# Questions on a nanobody and a DUF4878 domain

The target is a DUF4878 domain-containing protein from Candidatus Adlerbacteria, possibly just one domain of it.

Target sequence: MNDSLPEGERKLIFKRWEFWIGVLVLIIGTIFTRNYLEWVGDQAVVRMQNILAREEWQRMEAESGNLEAAYRADAYGGATPEETLRLFVEALEKEDFVLASKYFVVEKQEENLKELKLGSNQFFINAYHNGRLVPPSGVGSSGIYEIEVFPQNENTAFGVRLTKNPFTNKWKILEL

Starting nanobody: EVQLVESGGGLVQAGGSLRLSCVASGIGANVRHMAWYRQPPGNERDWVATIYGIFRIYADSVKGRFTVSRDNAKNTLYLQMNSLEPEDTATYYCWDNKKKIWGQGTLVTVSS

Folding the sequences together gives this model.
């Protein structure tokens, strides 16, 4: 029974009820606004991620197409792995490093040109001429052909790994 | 004066992989003519691989499993070790063939 309450206290209780309803509405509105803004921010992040992924995929596709075009245009290399190795060594002996670099697979030509120009190629040239060349018994399942070049009086070798350019059928150096 | 510091060693199970690094620092440091050696417990130091300019040579015991490489911008030599075997357990050292300098070594333990 609240019949003992003065009128002023009843008005205060009534105004407190309306005040607390107003507080509740503000709390609910704040929660809803926060959740909505988080949702909008999440959608913006997802949208941005999709844009960046599309741009990256398009760039990768363009680079792949450029690489294929470079492979198709690459006329350098021998009809056999051994011929490619010979041509490479001949270019090194003439110090024609631009030509020597073209006997590598296309994606390695630029970096390998820089390394060839720094020198230190004579050790391999000597091993090629004065050592032993041991071809593999066959091409492995990966299509890689490895020629072992043993320096004179050594039992360890450079592993010259070659693969065929599928567009020109010329042999290219993967790795020495 | 040039210093070589190896890192990346640790404990790994057989069949696992590790990548070792060797950072060359100091005036005139470069990683063009480098090698990896290893010393198994109680044994002599054995040659593993050499990088000489663009050319790479591997010991027969690691051929096909280990790959040597470098990053000239960072003066860092790498040894990628795959399909590790207990026999690969050793302290691994990098060696500068021109300056005749050893690194401190990094321990690799391969458990069965």
């Amino acid at each position: 029974m609240n019949d003992s309450l003065p009128e002023g206290e009843r008005k205060l209780i009534f105004k407190r009820w309306e005040f607390w309803i107003g507080v509740l509405v503000l709390i609910i509105g704040t929660i809803f606004t926060r959740n909505y803004l988080e949702w909008v921010g999440d959608q913006a992040v997802v949208r941005m991620q999709n844009i960046l992924a599309r741009e990256e995929w398009q760039r990768m596709e363009a680079e792949s197409g450029n690489l294929e075009a470079a492979y198709r245009a690459d006329a350098y290399g021998g009809a056999t792995p051994e011929e490619t190795l010979r041509l490479f060594v001949e270019a090194l002996e003439k110090e024609d490093f631009v030509l020597a670099s073209k006997y590598f697979v296309v994606e390695k030509q630029e970096e390998n040109l820089k390394e060839l120009k720094l020198g230190s190629n004579q050790f391999f040239i000597n091993a090629y001429h004065n050592g032993r060349l041991v071809p593999p018994s066959g091409v492995g399942s990966s299509g890689i052909y490895e020629i072992e070049v043993f320096p004179q009086n050594e039992n360890t070798a450079f592993g010259v790994r070659l693969t065929k350019n599928p567009f020109t059928n010329k042999w290219k150096i993967l790795e020495l | 004066e040039v210093q070589l510091v190896e890192s990346g060693g640790g404990l790994v199970q057989a069949g696992g992989s590790l990548r070792l690094s060797c950072v060359a620092s100091g005036i005139g440091a470069n990683v063009r003519h480098m090698a990896w050696y290893r010393q198994p417990p109680g044994n002599e130091r054995d040659w593993v691989a050499t990088i000489y300019g663009i050319f790479r040579i591997y010991a027969d015991s690691v051929k096909g499993r280990f790959t040597v490489s470098r990053d000239n911008a960072k003066n860092t030599l790498y040894l990628q070790m795959n399909s590790l075997e207990p026999e690969d357990t050793a302290t691994y050292y990098c060696w500068d063939n021109k300056k005749k300098i050893w690194g401190q070594g990094t321990l690799v333990t391969v458990s069965s």

The site combines a helical stretch around Glu115, a loop around Asn121 and strand residues including Phe158 and Leu176. Numbering is sequential along each chain, not by an antibody scheme. All structures and outcomes come from prediction rather than experiment. Each mutant is compared with the parent, the best design so far, and every swap is in the binder.

## The CDR2 tip and CDR1

Q: True or false: G53F is predicted to favor binding.

A: False; it strongly disfavors predicted binding. Binder Gly53 only grazes target Glu115, and the mutant finds no reliable pose. A phenyl ring may be too bulky here, or the loop may need glycine's flexibility.

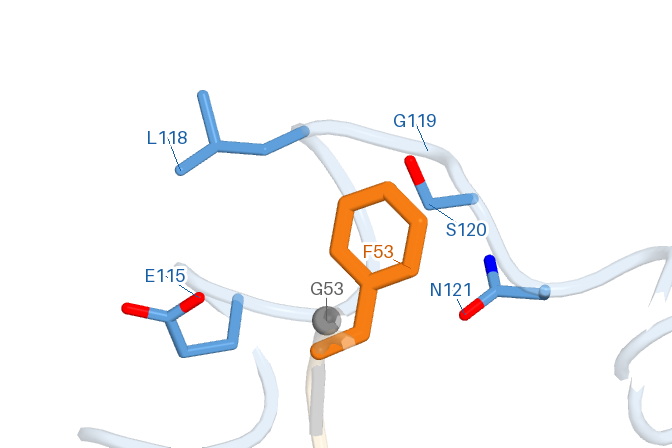
G53F on the parent's pose near target Glu115 and Ser120, with the old side chain gray, the new orange and target residues blue. Only one of the repeated predictions is pictured each time, with dashes for its possible hydrogen bonds; some don't hold up in repeat predictions, and the text doesn't count them.

Q: Could R32A, I54P and F55M give a tighter hold?

A: No, a far looser predicted hold, with no trustworthy pose. In the parent, Arg32 forms a salt bridge with target Glu115, Ile54 rests against target Phe104, Asn112 and Leu116, and Phe55 meets target Asn121, Phe124, Phe158 and Leu176. A charge and a ring disappear while proline constrains the loop, so blame cannot be assigned.

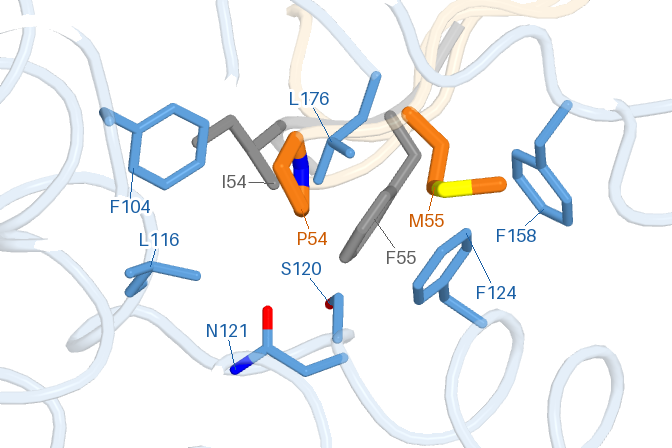
F55M and I54P on the parent's pose, near target Phe104, Phe124 and Phe158.

Q: Does I54V improve or worsen predicted binding?

A: Neither; it looks neutral, and the parent stays. The shorter valine keeps target Asn112 and Leu116, trading Phe104 for Glu115. Binder Arg32 and His33 lose hydrogen bonds to target Gly119 and Ser120. Either branched hydrophobic residue seems acceptable.

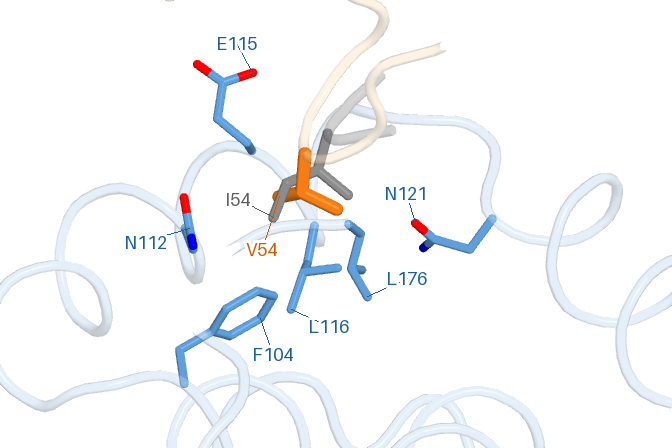
I54V beside target Phe104, Asn112, Glu115 and Leu116.

Q: True or false: R32K with F55P should favor binding.

A: False; predicted binding falls sharply, and no dependable pose emerges. Lysine retains the charge that pairs with target Glu115, though with shorter reach. Proline removes the ring lying against target Phe124 and Phe158, plausibly the greater loss.

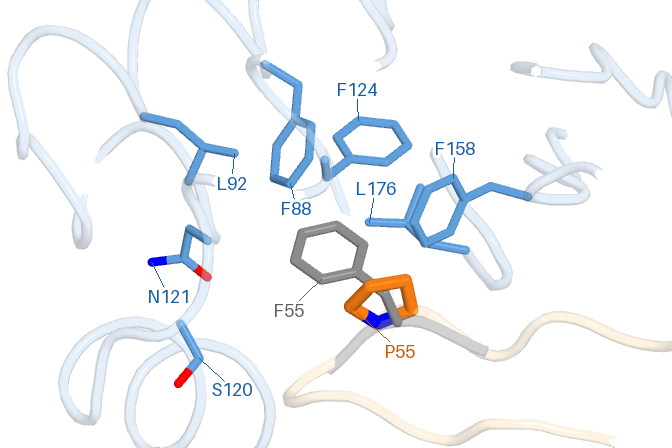
F55P on the parent's pose, near target Phe124, Phe158 and Leu176.

Q: Could I54V, F55Y and Y58I tighten the hold?

A: Yes, the predicted hold is tighter, and this mutant becomes the parent. Tyr55 keeps phenylalanine's contacts and adds a hydrogen bond to target Asn121. Val54 touches target Phe104, Asn112, Glu115, Leu116 and Leu176, while position 58 stays peripheral. Binder Asn72 gains a hydrogen bond to target Glu111, though those to Gly119 and Ser120 vanish. Tyrosine's hydroxyl is an appealing explanation, but it is not tested alone.

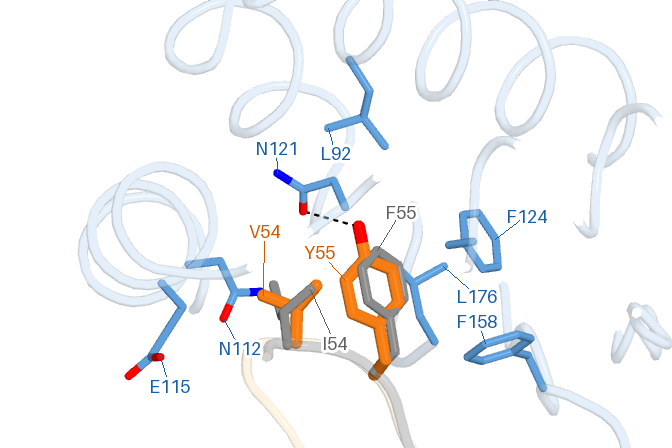
F55Y and I54V among target Asn112, Asn121, Phe124 and Phe158.

Q: Do V54E, Y55N and K99R improve or worsen binding?

A: They greatly worsen predicted binding, leaving the pose uncertain. Glutamate puts a charge where valine meets target Phe104 and Leu116, close to acidic Glu115, and asparagine cannot cover the surface tyrosine does. These look likelier causes than the swap at Lys99, which has no lasting target contact.

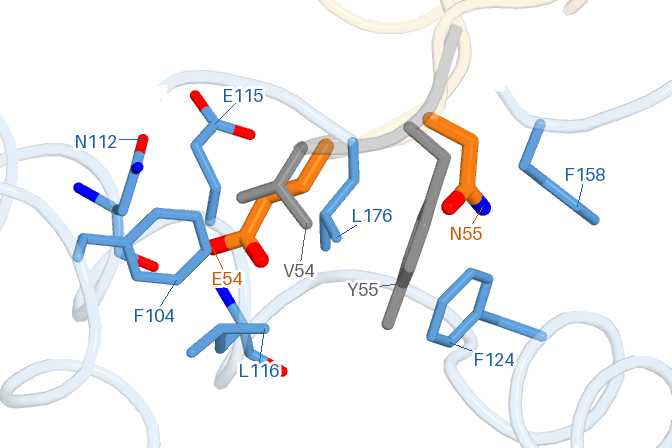
Y55N and V54E on the parent's pose, near target Glu115, Leu116 and Phe158.

## The CDR3 loop

Q: True or false: K98D with K99R is expected to favor binding.

A: True, and both swaps carry forward. Neither position steadily touches the target, before or after. Elsewhere, binder Tyr52 gains a hydrogen bond to the backbone of target Ser120, and Tyr55 reaches target Phe123. Any benefit is presumably indirect.

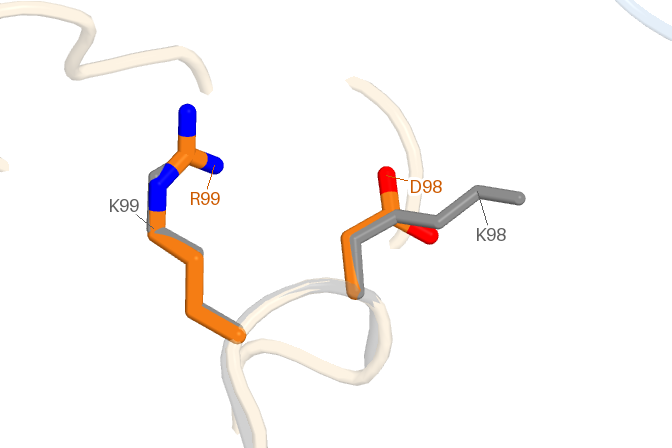
K98D and K99R, with no target residue close enough to draw.

## The CDR2 flanks

Q: Could Y52S with R56V give a tighter hold?

A: No, the modelled hold is far looser, without a credible pose. Serine is probably too short to replace Tyr52 against target Ser120 and Phe123. Binder Arg56 bonds backbone to backbone with target Leu176, which valine could in principle also do.

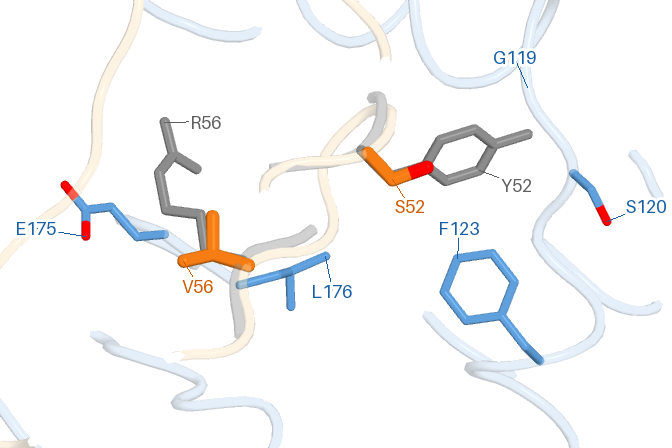
R56V and Y52S on the parent's pose, near target Ser120, Phe123 and Leu176.

Q: Do R56E and I58L improve or worsen predicted binding?

A: They worsen it severely, and the pose becomes unreliable. Binder Ile58 merely brushes target Thr156 and Ala157, and Arg56 bonds through its backbone, so the contacts explain little. Glutamate might be repelled by nearby target Glu175.

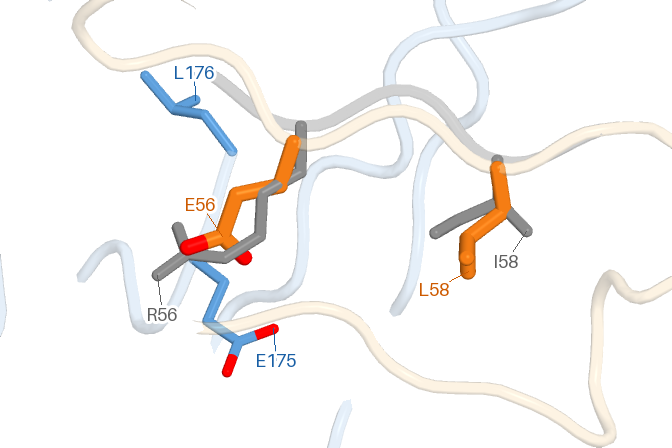
R56E and I58L on the parent's pose, near target Glu175 and Leu176.

Q: True or false: Y52F, Y55I and I57V should favor binding.

A: False; they heavily disfavor predicted binding, with no convincing pose. The hydroxyls facing target Ser120 and Asn121 both go, as does the ring at 55. Valine also shortens the side chain touching target Thr156 and Phe158. Keeping the positions hydrophobic appears insufficient.

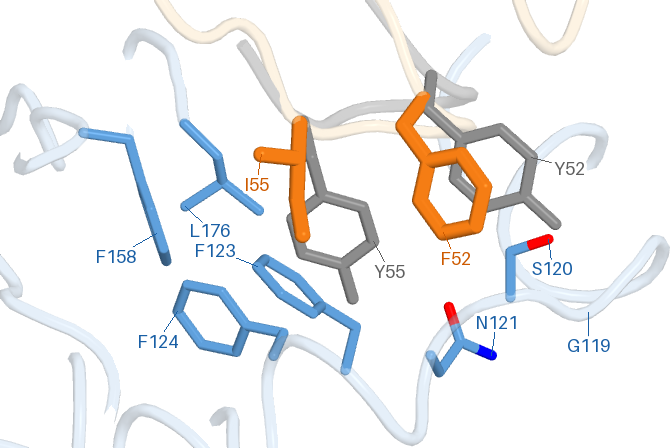
Y55I and Y52F near target Ser120, Asn121, Phe123 and Phe158.

Q: Could Y52T with R56N tighten the hold?

A: No, the predicted hold is much looser. The nanobody adopts a different pose, where neither new residue maintains target contact. The parent's bonds from these positions to target Ser120 and Leu176 are gone, suggesting that one or both help set its orientation.

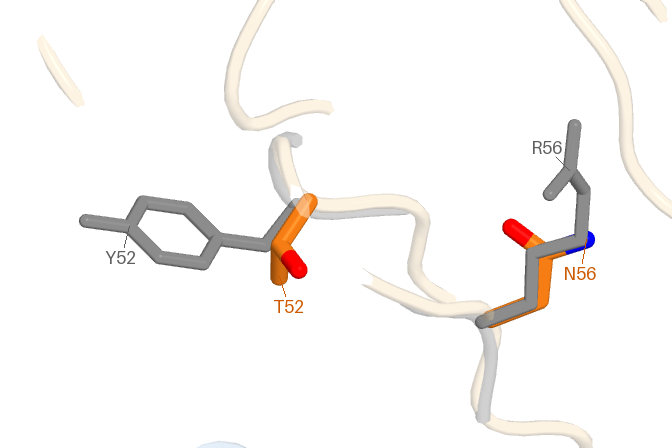
R56N and Y52T with the parent laid onto the new pose, and no target residue close enough to draw.

## Across CDR1 and CDR2

Q: Do R32M, V54I and Y55I improve or worsen binding?

A: They worsen predicted binding dramatically, and no firm pose is found. Methionine cannot form the salt bridge with target Glu115, and isoleucine lacks tyrosine's ring and hydroxyl. Restoring Ile54 is the least suspect swap, since the starting design accommodates it.

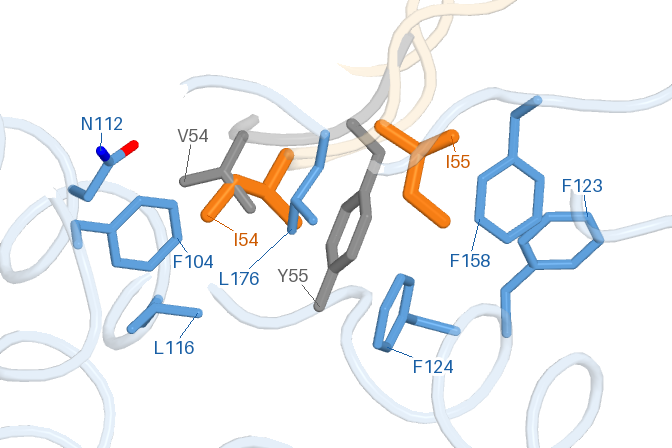
Y55I and V54I near target Phe104, Leu116, Phe124 and Phe158.

Q: True or false: Y52G, G53A and I58T are predicted to favor binding.

A: False; the prediction is far worse and the pose unresolved. Glycine strips away the side chain meeting target Ser120 and Phe123, alanine may crowd the spot beside target Glu115, and threonine alters a marginal contact. Their effects cannot be separated.

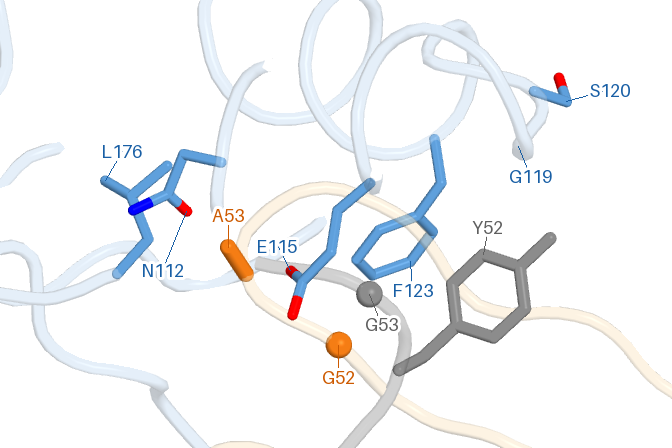
Y52G and G53A near target Glu115, Ser120 and Phe123.

Q: Could Y55S give a tighter hold?

A: No, the computed hold is far looser, with no reliable pose. Serine keeps a hydroxyl but loses the ring that meets target Phe123, Phe124, Phe158 and Leu176, and probably cannot reach Asn121. This lone swap suggests that aromatic bulk matters, consistent with every other mutant at 55.

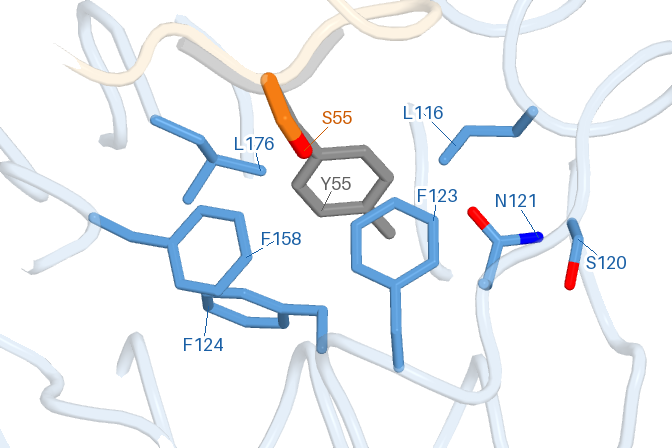
Y55S on the parent's pose, near target Asn121, Phe124, Phe158 and Leu176.

Q: Do R32S, Y52H and I57P improve or worsen predicted binding?

A: They worsen it greatly, leaving no dependable pose. Serine gives up the charge pairing with target Glu115, histidine has less reach toward target Ser120, and proline may distort the backbone beside target Thr156 and Phe158. Any could be responsible.

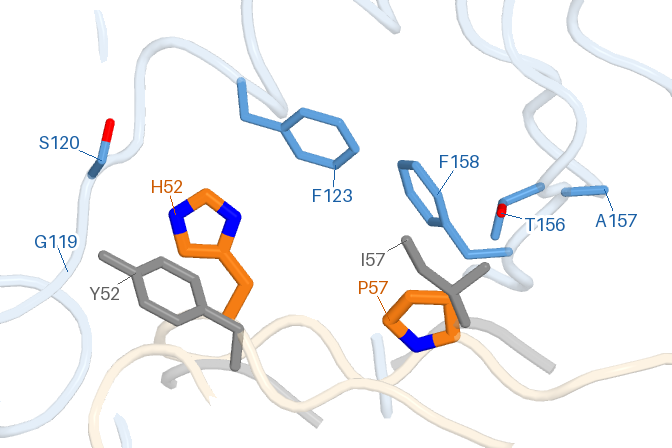
Y52H and I57P near target Ser120, Phe123, Thr156 and Phe158.

## The CDR3 loop again

Q: True or false: N97I is expected to favor binding.

A: True, and the swap is kept. Neither asparagine nor isoleucine holds a steady target contact, although binder Arg32 now lies against target Glu115 as well as pairing with its charge. The contacts do not really explain the gain.

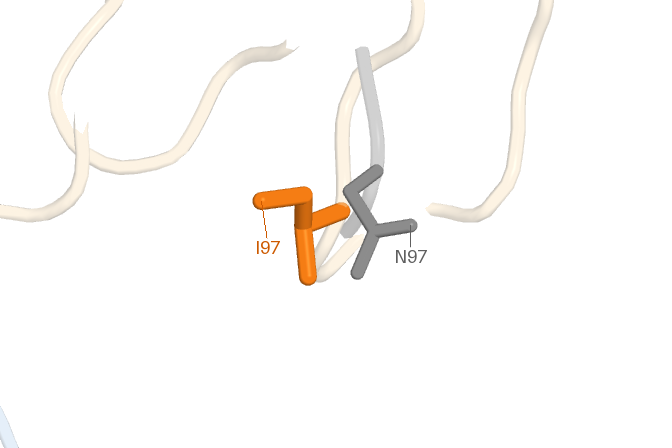
N97I, with no target residue close enough to draw.

## What the target wants

The best design carries I54V, F55Y, Y58I, N97I, K98D and K99R. Its predicted binding is far better than the start's, with moderate confidence in the interface.

Final sequence: EVQLVESGGGLVQAGGSLRLSCVASGIGANVRHMAWYRQPPGNERDWVATIYGVYRIIADSVKGRFTVSRDNAKNTLYLQMNSLEPEDTATYYCWDIDRKIWGQGTLVTVSS

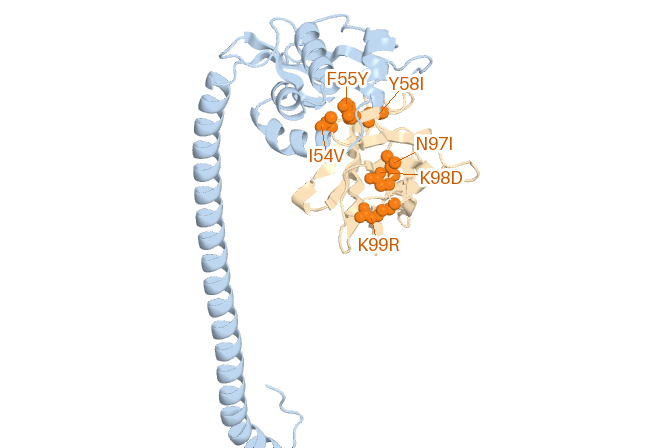
The final complex, with the target pale blue, the binder pale orange and changed side chains as orange spheres.

The predictions favor an aromatic residue at binder position 55 against target Phe124, Phe158 and Leu176, with tyrosine adding a hydrogen bond to Asn121. They favor valine or isoleucine at 54 against target Phe104 and Leu116, and glycine at 53.

Binder Arg32 pairs with target Glu115, Arg56 bonds to the Leu176 backbone, and Ile57 touches Phe158. These and Tyr52 seem worth keeping, although they are only swapped in combinations and Tyr52 has no steady contact in the final model. The untested framework also contributes: Trp47 meets target Thr156, Lys63 pairs with Glu148, Arg70 pairs with Glu115, and Asn72 bonds to Glu111 and Glu115.

The predictions argue against bulk at 53 and non-aromatic residues at 55, and more tentatively against proline or acidic residues in CDR2. CDR3 positions 97 to 99 offer predicted gains without steady target contact.